Reshaping a helical minibinder against UPF0311 protein LH20_07350

Target sequence: MTEQNSPPAPPGLESRHLCTVEFDVGGGLIAIGASPFGEQRVGYLTGGRVLGPRIRGEVLPGGGNWPRSGRIGDASVGTFDARAVWKTEEEDLIYLTYTGRSLIPDDVRALFADPARPPVDPSRYYLRVAAVFETASERYRWLNGTLAVGVGEVTDFGVRHVFYEIG

Starting binder sequence: SRDAALDRRRKRRFFENLLEALKNATSPEDIEQKEAAEEILREIDKMDEEELEEASSNLRAFLRRKEPKEFEILYDALREEFEEIAEAI

The predicted pose of the binder on its target:
Amino acid sequence: MTEQNSPPAPPGLESRHLCTVEFDVGGGLIAIGASPFGEQRVGYLTGGRVLGPRIRGEVLPGGGNWPRSGRIGDASVGTFDARAVWKTEEEDLIYLTYTGRSLIPDDVRALFADPARPPVDPSRYYLRVAAVFETASERYRWLNGTLAVGVGEVTDFGVRHVFYEIG
Amino acid sequence: SRDAALDRRRKRRFFENLLEALKNATSPEDIEQKEAAEEILREIDKMDEEELEEASSNLRAFLRRKEPKEFEILYDALREEFEEIAEAI
């Protein structure tokens, strides 16, 4: 009798910290409203910071994020369509695009709006983006072949993404 | 960079609103918070993001000890800022 071998579990996904990014969204979000495709908003970037030993620089104004939201049970679900340009300390330019998902329970979302909120454990919500890069920089040419995942956290001043190169 | 200084206008406004709300502070706790906000504004261009997050966390802790009606204008301003962030996600 031939025993069917179960395949070994796939190896874990390796990752390496790439950078931390804080986006500044000025002038508020433009609410398009509930279309047949969901609740759509537009947020234009006015700046931001790129931090870390591998990449340091700033987020140039002029990009944006086009979030759309909907519902899963007692949580909001979001998706993203974003574009930005980073200017590094060496004056190199990196074009970034990302998409992603959020899943935020209603009680957590209510806390985000509360000026007196207690610290919110990031494990109480899900905020993840997937990013790709394009650059003509020789110094950063390796980014052209990189996929990164950002782990997002709501702060008092915006949203911080810790990016990990997937590898 | 000079663009990093411009990026701090939103953060500076947080603490300026707190100072305005505390301009007539009389209790020791309110006076202490007013003085803390003044120090933050003096040093804000030299503070890193971790220091700013700590300062903001201290503001929220202060507000948790107070009646929201006591600081209604500050609450409204902060709620508007926080709702904007929440709408982006």

The target is LH20_07350, a UPF0311 protein from Alphaproteobacteria. The site centers on two target loops, one carrying P115 and the other D156 and F157. The 89-residue binder lays its helices against these loops, with helix 1 also passing the target's charged D24, R49 and E58. All structures and outcomes described here are predictions, not experimental measurements.

The starting design serves as the parent sequence until a variant improves on it.

The first variant, E84N with E87D, has far lower predicted affinity than the parent sequence. In binder helix 5, E84 only grazes the target, while E87 rests on target L29 and R41. Both side chains become shorter, and the variant has no reliable modelled placement. Lost reach toward R41 is one possible cause.

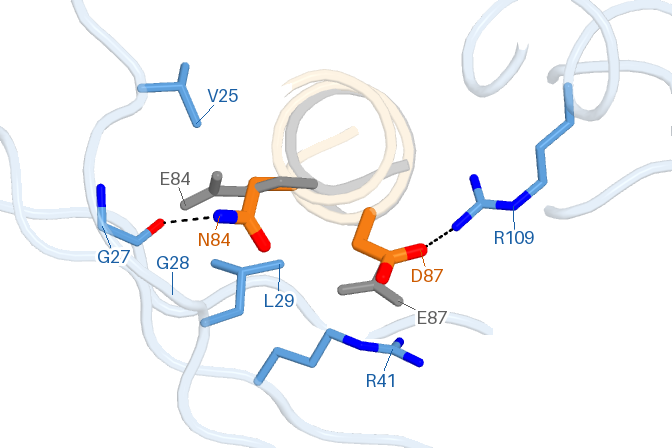
E87D and E84N near target L29 and R41, with old side chains gray, new ones orange and target residues blue. Dashes in these pictures mark polar contacts in a single prediction; some don't hold up in repeat predictions, and the text doesn't count them.

In the modelled complex, the A4D, I85V and A88V variant binds far less favorably than the parent sequence. Binder position 4 makes no lasting contact, V85 still meets target F157 and G158, and V88 gains contacts with target V25 and N65. Binder E49 loses its salt bridge to target R49, but the contacts do not clearly explain so large a drop.

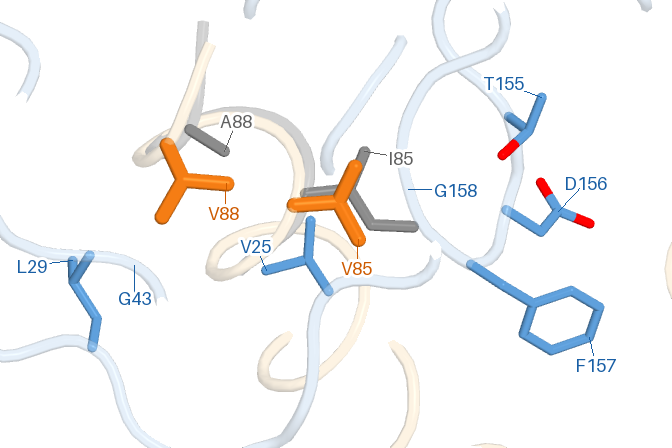
I85V and A88V near target V25, F157 and G158.

Combining E53R, R64K and E87R greatly reduces predicted binding, leaving no dependable pose. In the parent, E53 pairs with target R160, E87 lies against target R41, and R64 hydrogen-bonds to the target backbone at A116 and R117. The two charge reversals may set arginine against arginine.

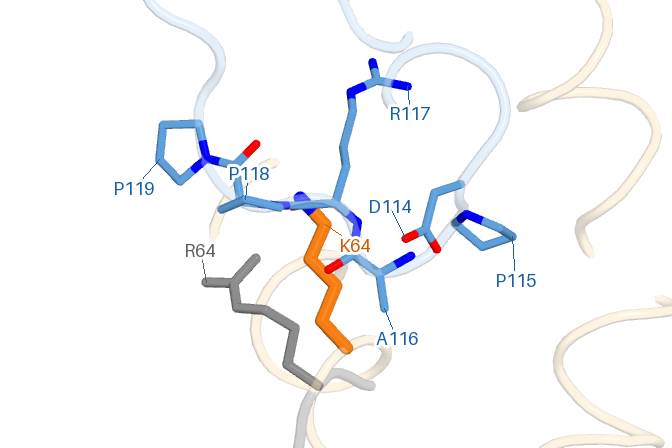
R64K, laid onto the parent's pose, beside target A116, R117 and P118.

With D7K, R8K and F82V, expected affinity is greatly diminished, and the binder's placement becomes uncertain. Binder D7 and R8 originally sit near like charges, target D24 and R49. Binder F82 spans both central target loops, touching P115 and D156, and valine is probably too small to do the same.

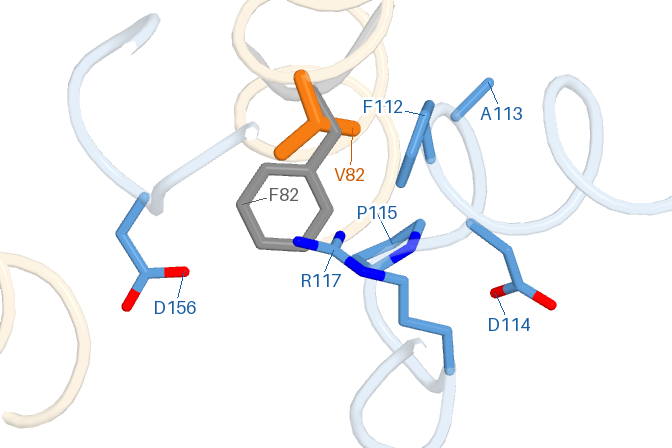
F82V among target A113, P115 and D156.

Variant E84I with I85L has much lower computed affinity than the parent sequence. Binder I84 gains contact with target G28, but L85 gives up isoleucine's close fit against target F157 and G158. Since the valine variant also fares poorly, isoleucine's particular shape may matter, although neither change is tested alone.

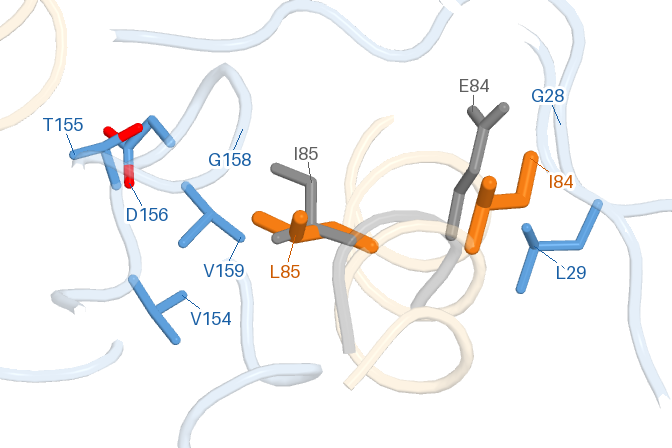
I85L and E84I near target G28, D156 and G158.

In simulation, the F14R and I89Q variant binds much less favorably, with no well-defined position on the target. In the parent, F14 leans on target D156 and F157, and I89 sits among target F80, I104, F112 and L127. Polar replacements plausibly suit these largely nonpolar surroundings poorly.

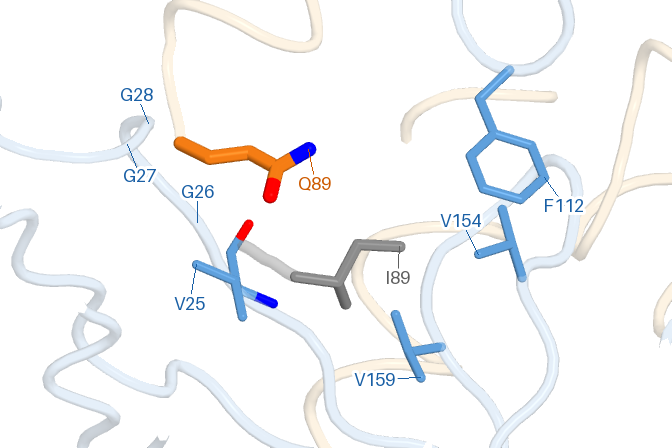
I89Q, laid onto the parent's pose, near target V25, F112 and V159.

The predicted effect of R10A with F82R is to reduce binding sharply. Binder R10 only brushes target D24 and F157, whereas F82 fits closely against target P115 and its neighbors. No trustworthy pose emerges, perhaps because a charged side chain is costly to bury where the ring sits.

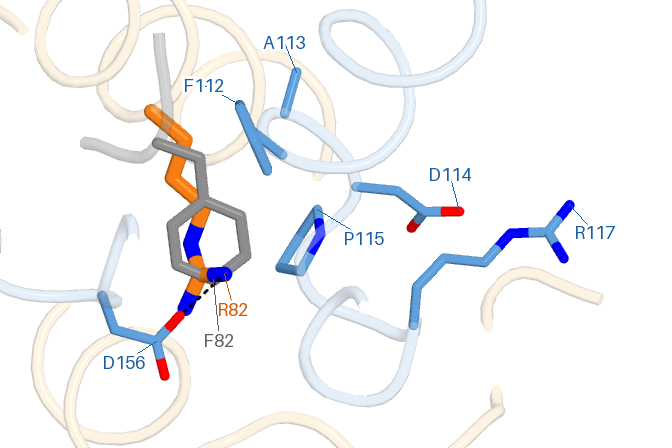
F82R beside target P115, R117 and D156.

For R60W with E87Q, modelled affinity is diminished. Binder R60 forms a salt bridge with target D156 and a hydrogen bond to the target's R117 backbone. W60 still touches D156 but makes neither link, and the binder shifts. Binder Q87 hydrogen-bonds to target R41, so the missing arginine seems the likelier cause.

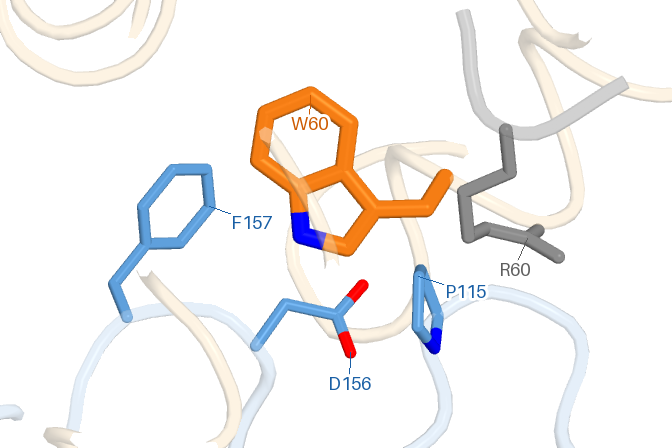
R60W near target P115, D156 and F157, with the old binder laid onto the new pose.

Variant N17D, A61G and R79Q has higher predicted affinity than the parent sequence. Binder positions 17 and 61 show no persistent contact in this comparison, while Q79 keeps arginine's contact with target P115 and adds A113. The binder repositions, and its D7 trades the like charge of target D24 for a salt bridge with R49. Better charge matching may contribute, though no single change can be credited. All three enter the parent sequence.

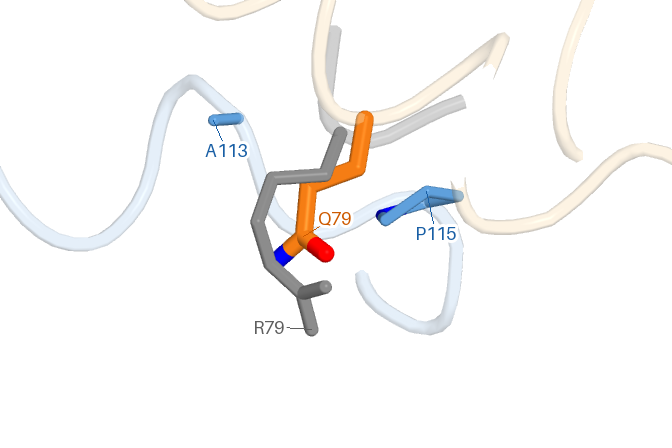
R79Q beside target A113 and P115.

The R13E and E84S variant is modelled to bind far less favorably than this new parent. In the shifted pose, binder R13 hydrogen-bonds to target T46, and binder E84 rests on target G28. Reversing one charge and shortening the other side chain may undo these contacts, but the variant cannot be placed reliably.

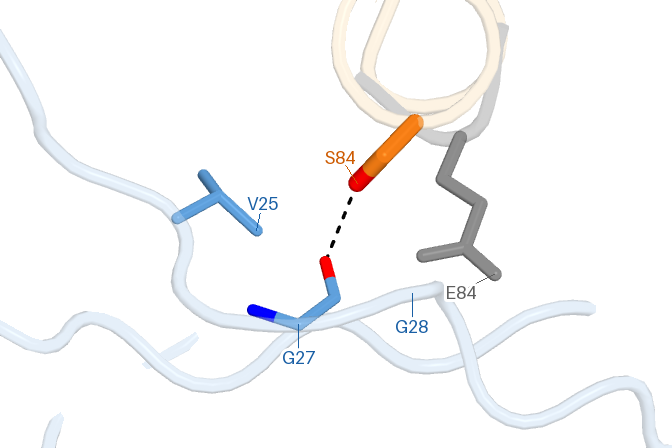
E84S near target V25, G27 and G28.

Together, A5R and K11L improve predicted binding. Binder A5 has no regular partner, whereas R5 reaches target E58 to form a salt bridge. Binder L11 lies against target F157 as lysine does, but offers the ring an uncharged, nonpolar surface. Nearby, binder R2 and D3 pair with target E89 and R49, respectively. Either change could be responsible, and both join the parent sequence.

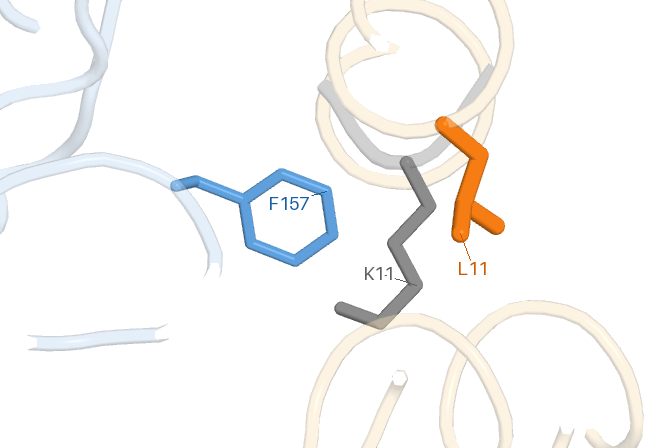
K11L beside target F157.

With R13H, E87L and I89M, predicted affinity is roughly retained. Binder H13 still touches target T46. Binder L87 loses the salt bridge to target R41 but lies against R41 and L29. Binder M89 keeps a backbone hydrogen bond to target N65 and contact with V159, exchanging V25 and G158 for L127 and V154. Nonpolar contact may offset the lost charge pair. The parent sequence is kept.

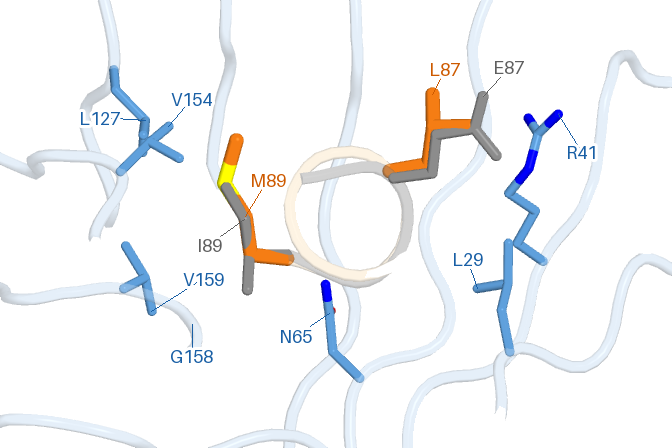
I89M and E87L among target L29, R41, N65, L127 and V159.

Variant S57R with E70I has computed affinity similar to the parent's. Neither binder position engages the target consistently, before or after, which probably explains the tolerance. These changes are not carried forward.

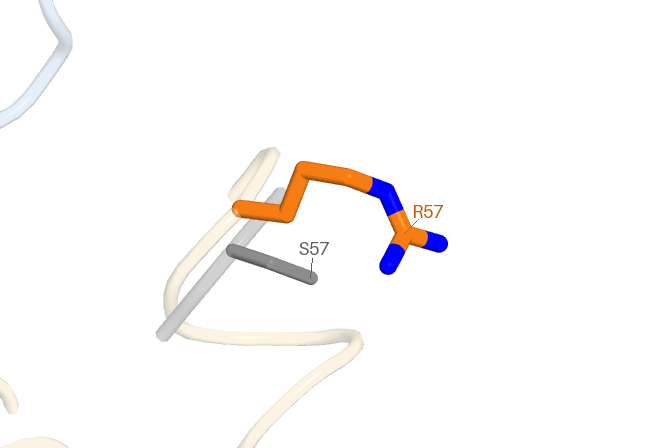
S57R, with no target residue close enough to draw.

In the simulated complex, the R2M, R64Q and Y75P variant binds far less favorably and lacks a dependable pose. Methionine cannot reproduce binder R2's salt bridge with target E89. The parent's R64 hydrogen-bonds to the target's R117 backbone, while its Y75 hydrogen-bonds to target D114 and touches P115. Proline removes that aromatic side chain and may also distort helix 5.

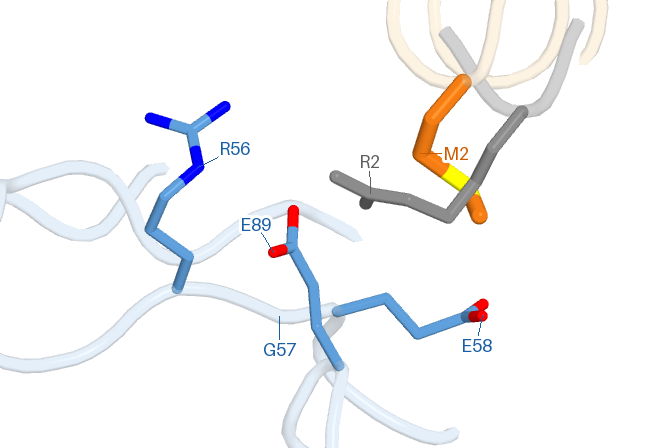
R2M, laid onto the parent's pose, near target R56, G57, E58 and E89.

Introducing D7W, D17N and F82V strongly reduces expected binding. Binder W7 touches target R49 but loses aspartate's salt bridge. Binder N17 lacks the hydrogen bond that D17 now makes to the target's G27 backbone. Binder V82 only skims the target and loses P115, again suggesting that this position needs a large nonpolar side chain.

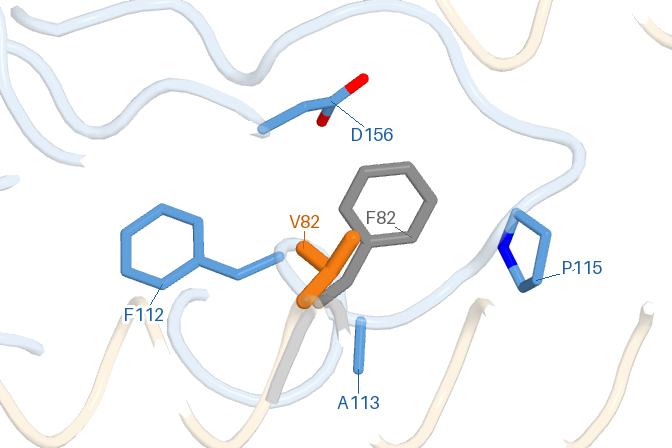
F82V near target F112, A113, P115 and D156.

The best design carries A5R, K11L, N17D, A61G and R79Q. Its interface is confidently modelled, and its predicted binding is far better than the starting design's.

Final binder sequence: SRDARLDRRRLRRFFEDLLEALKNATSPEDIEQKEAAEEILREIDKMDEEELEEASSNLRGFLRRKEPKEFEILYDALQEEFEEIAEAI

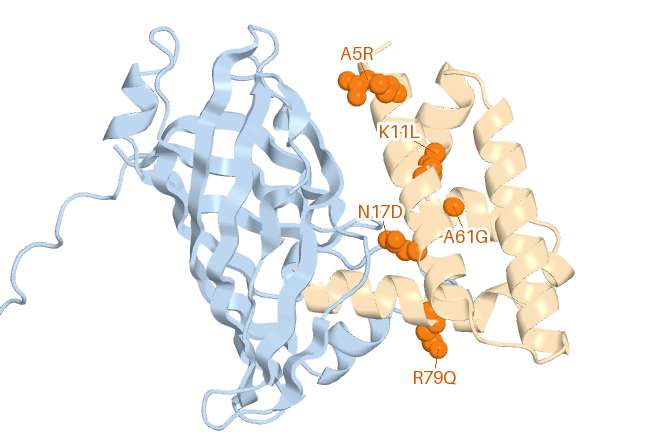
The final complex, with the target pale blue, the binder pale orange and side chains that differ from the start as orange spheres.

Because changes always come in groups, preferences at single positions remain inferences. The predictions favor nonpolar cover for the target's two central loops: binder L11, F14 and I85 around F157, and binder F71, Y75, L78 and F82 around P115, with Q79 alongside. They also favor arginines at binder positions 60 and 64, holding target D156 and the R117 backbone. Helix 1 is best served by complementary charges, with R2, R5 and R10 facing target acids and D3 and D7 facing target R49.

Binder positions 57 and 70 tolerate the changes tried, and 87 and 89 accept leucine and methionine. The predictions argue against shrinking or charging binder F82, making F14 or I89 polar, replacing R60, R64, E84 or I85, and putting proline into helix 5.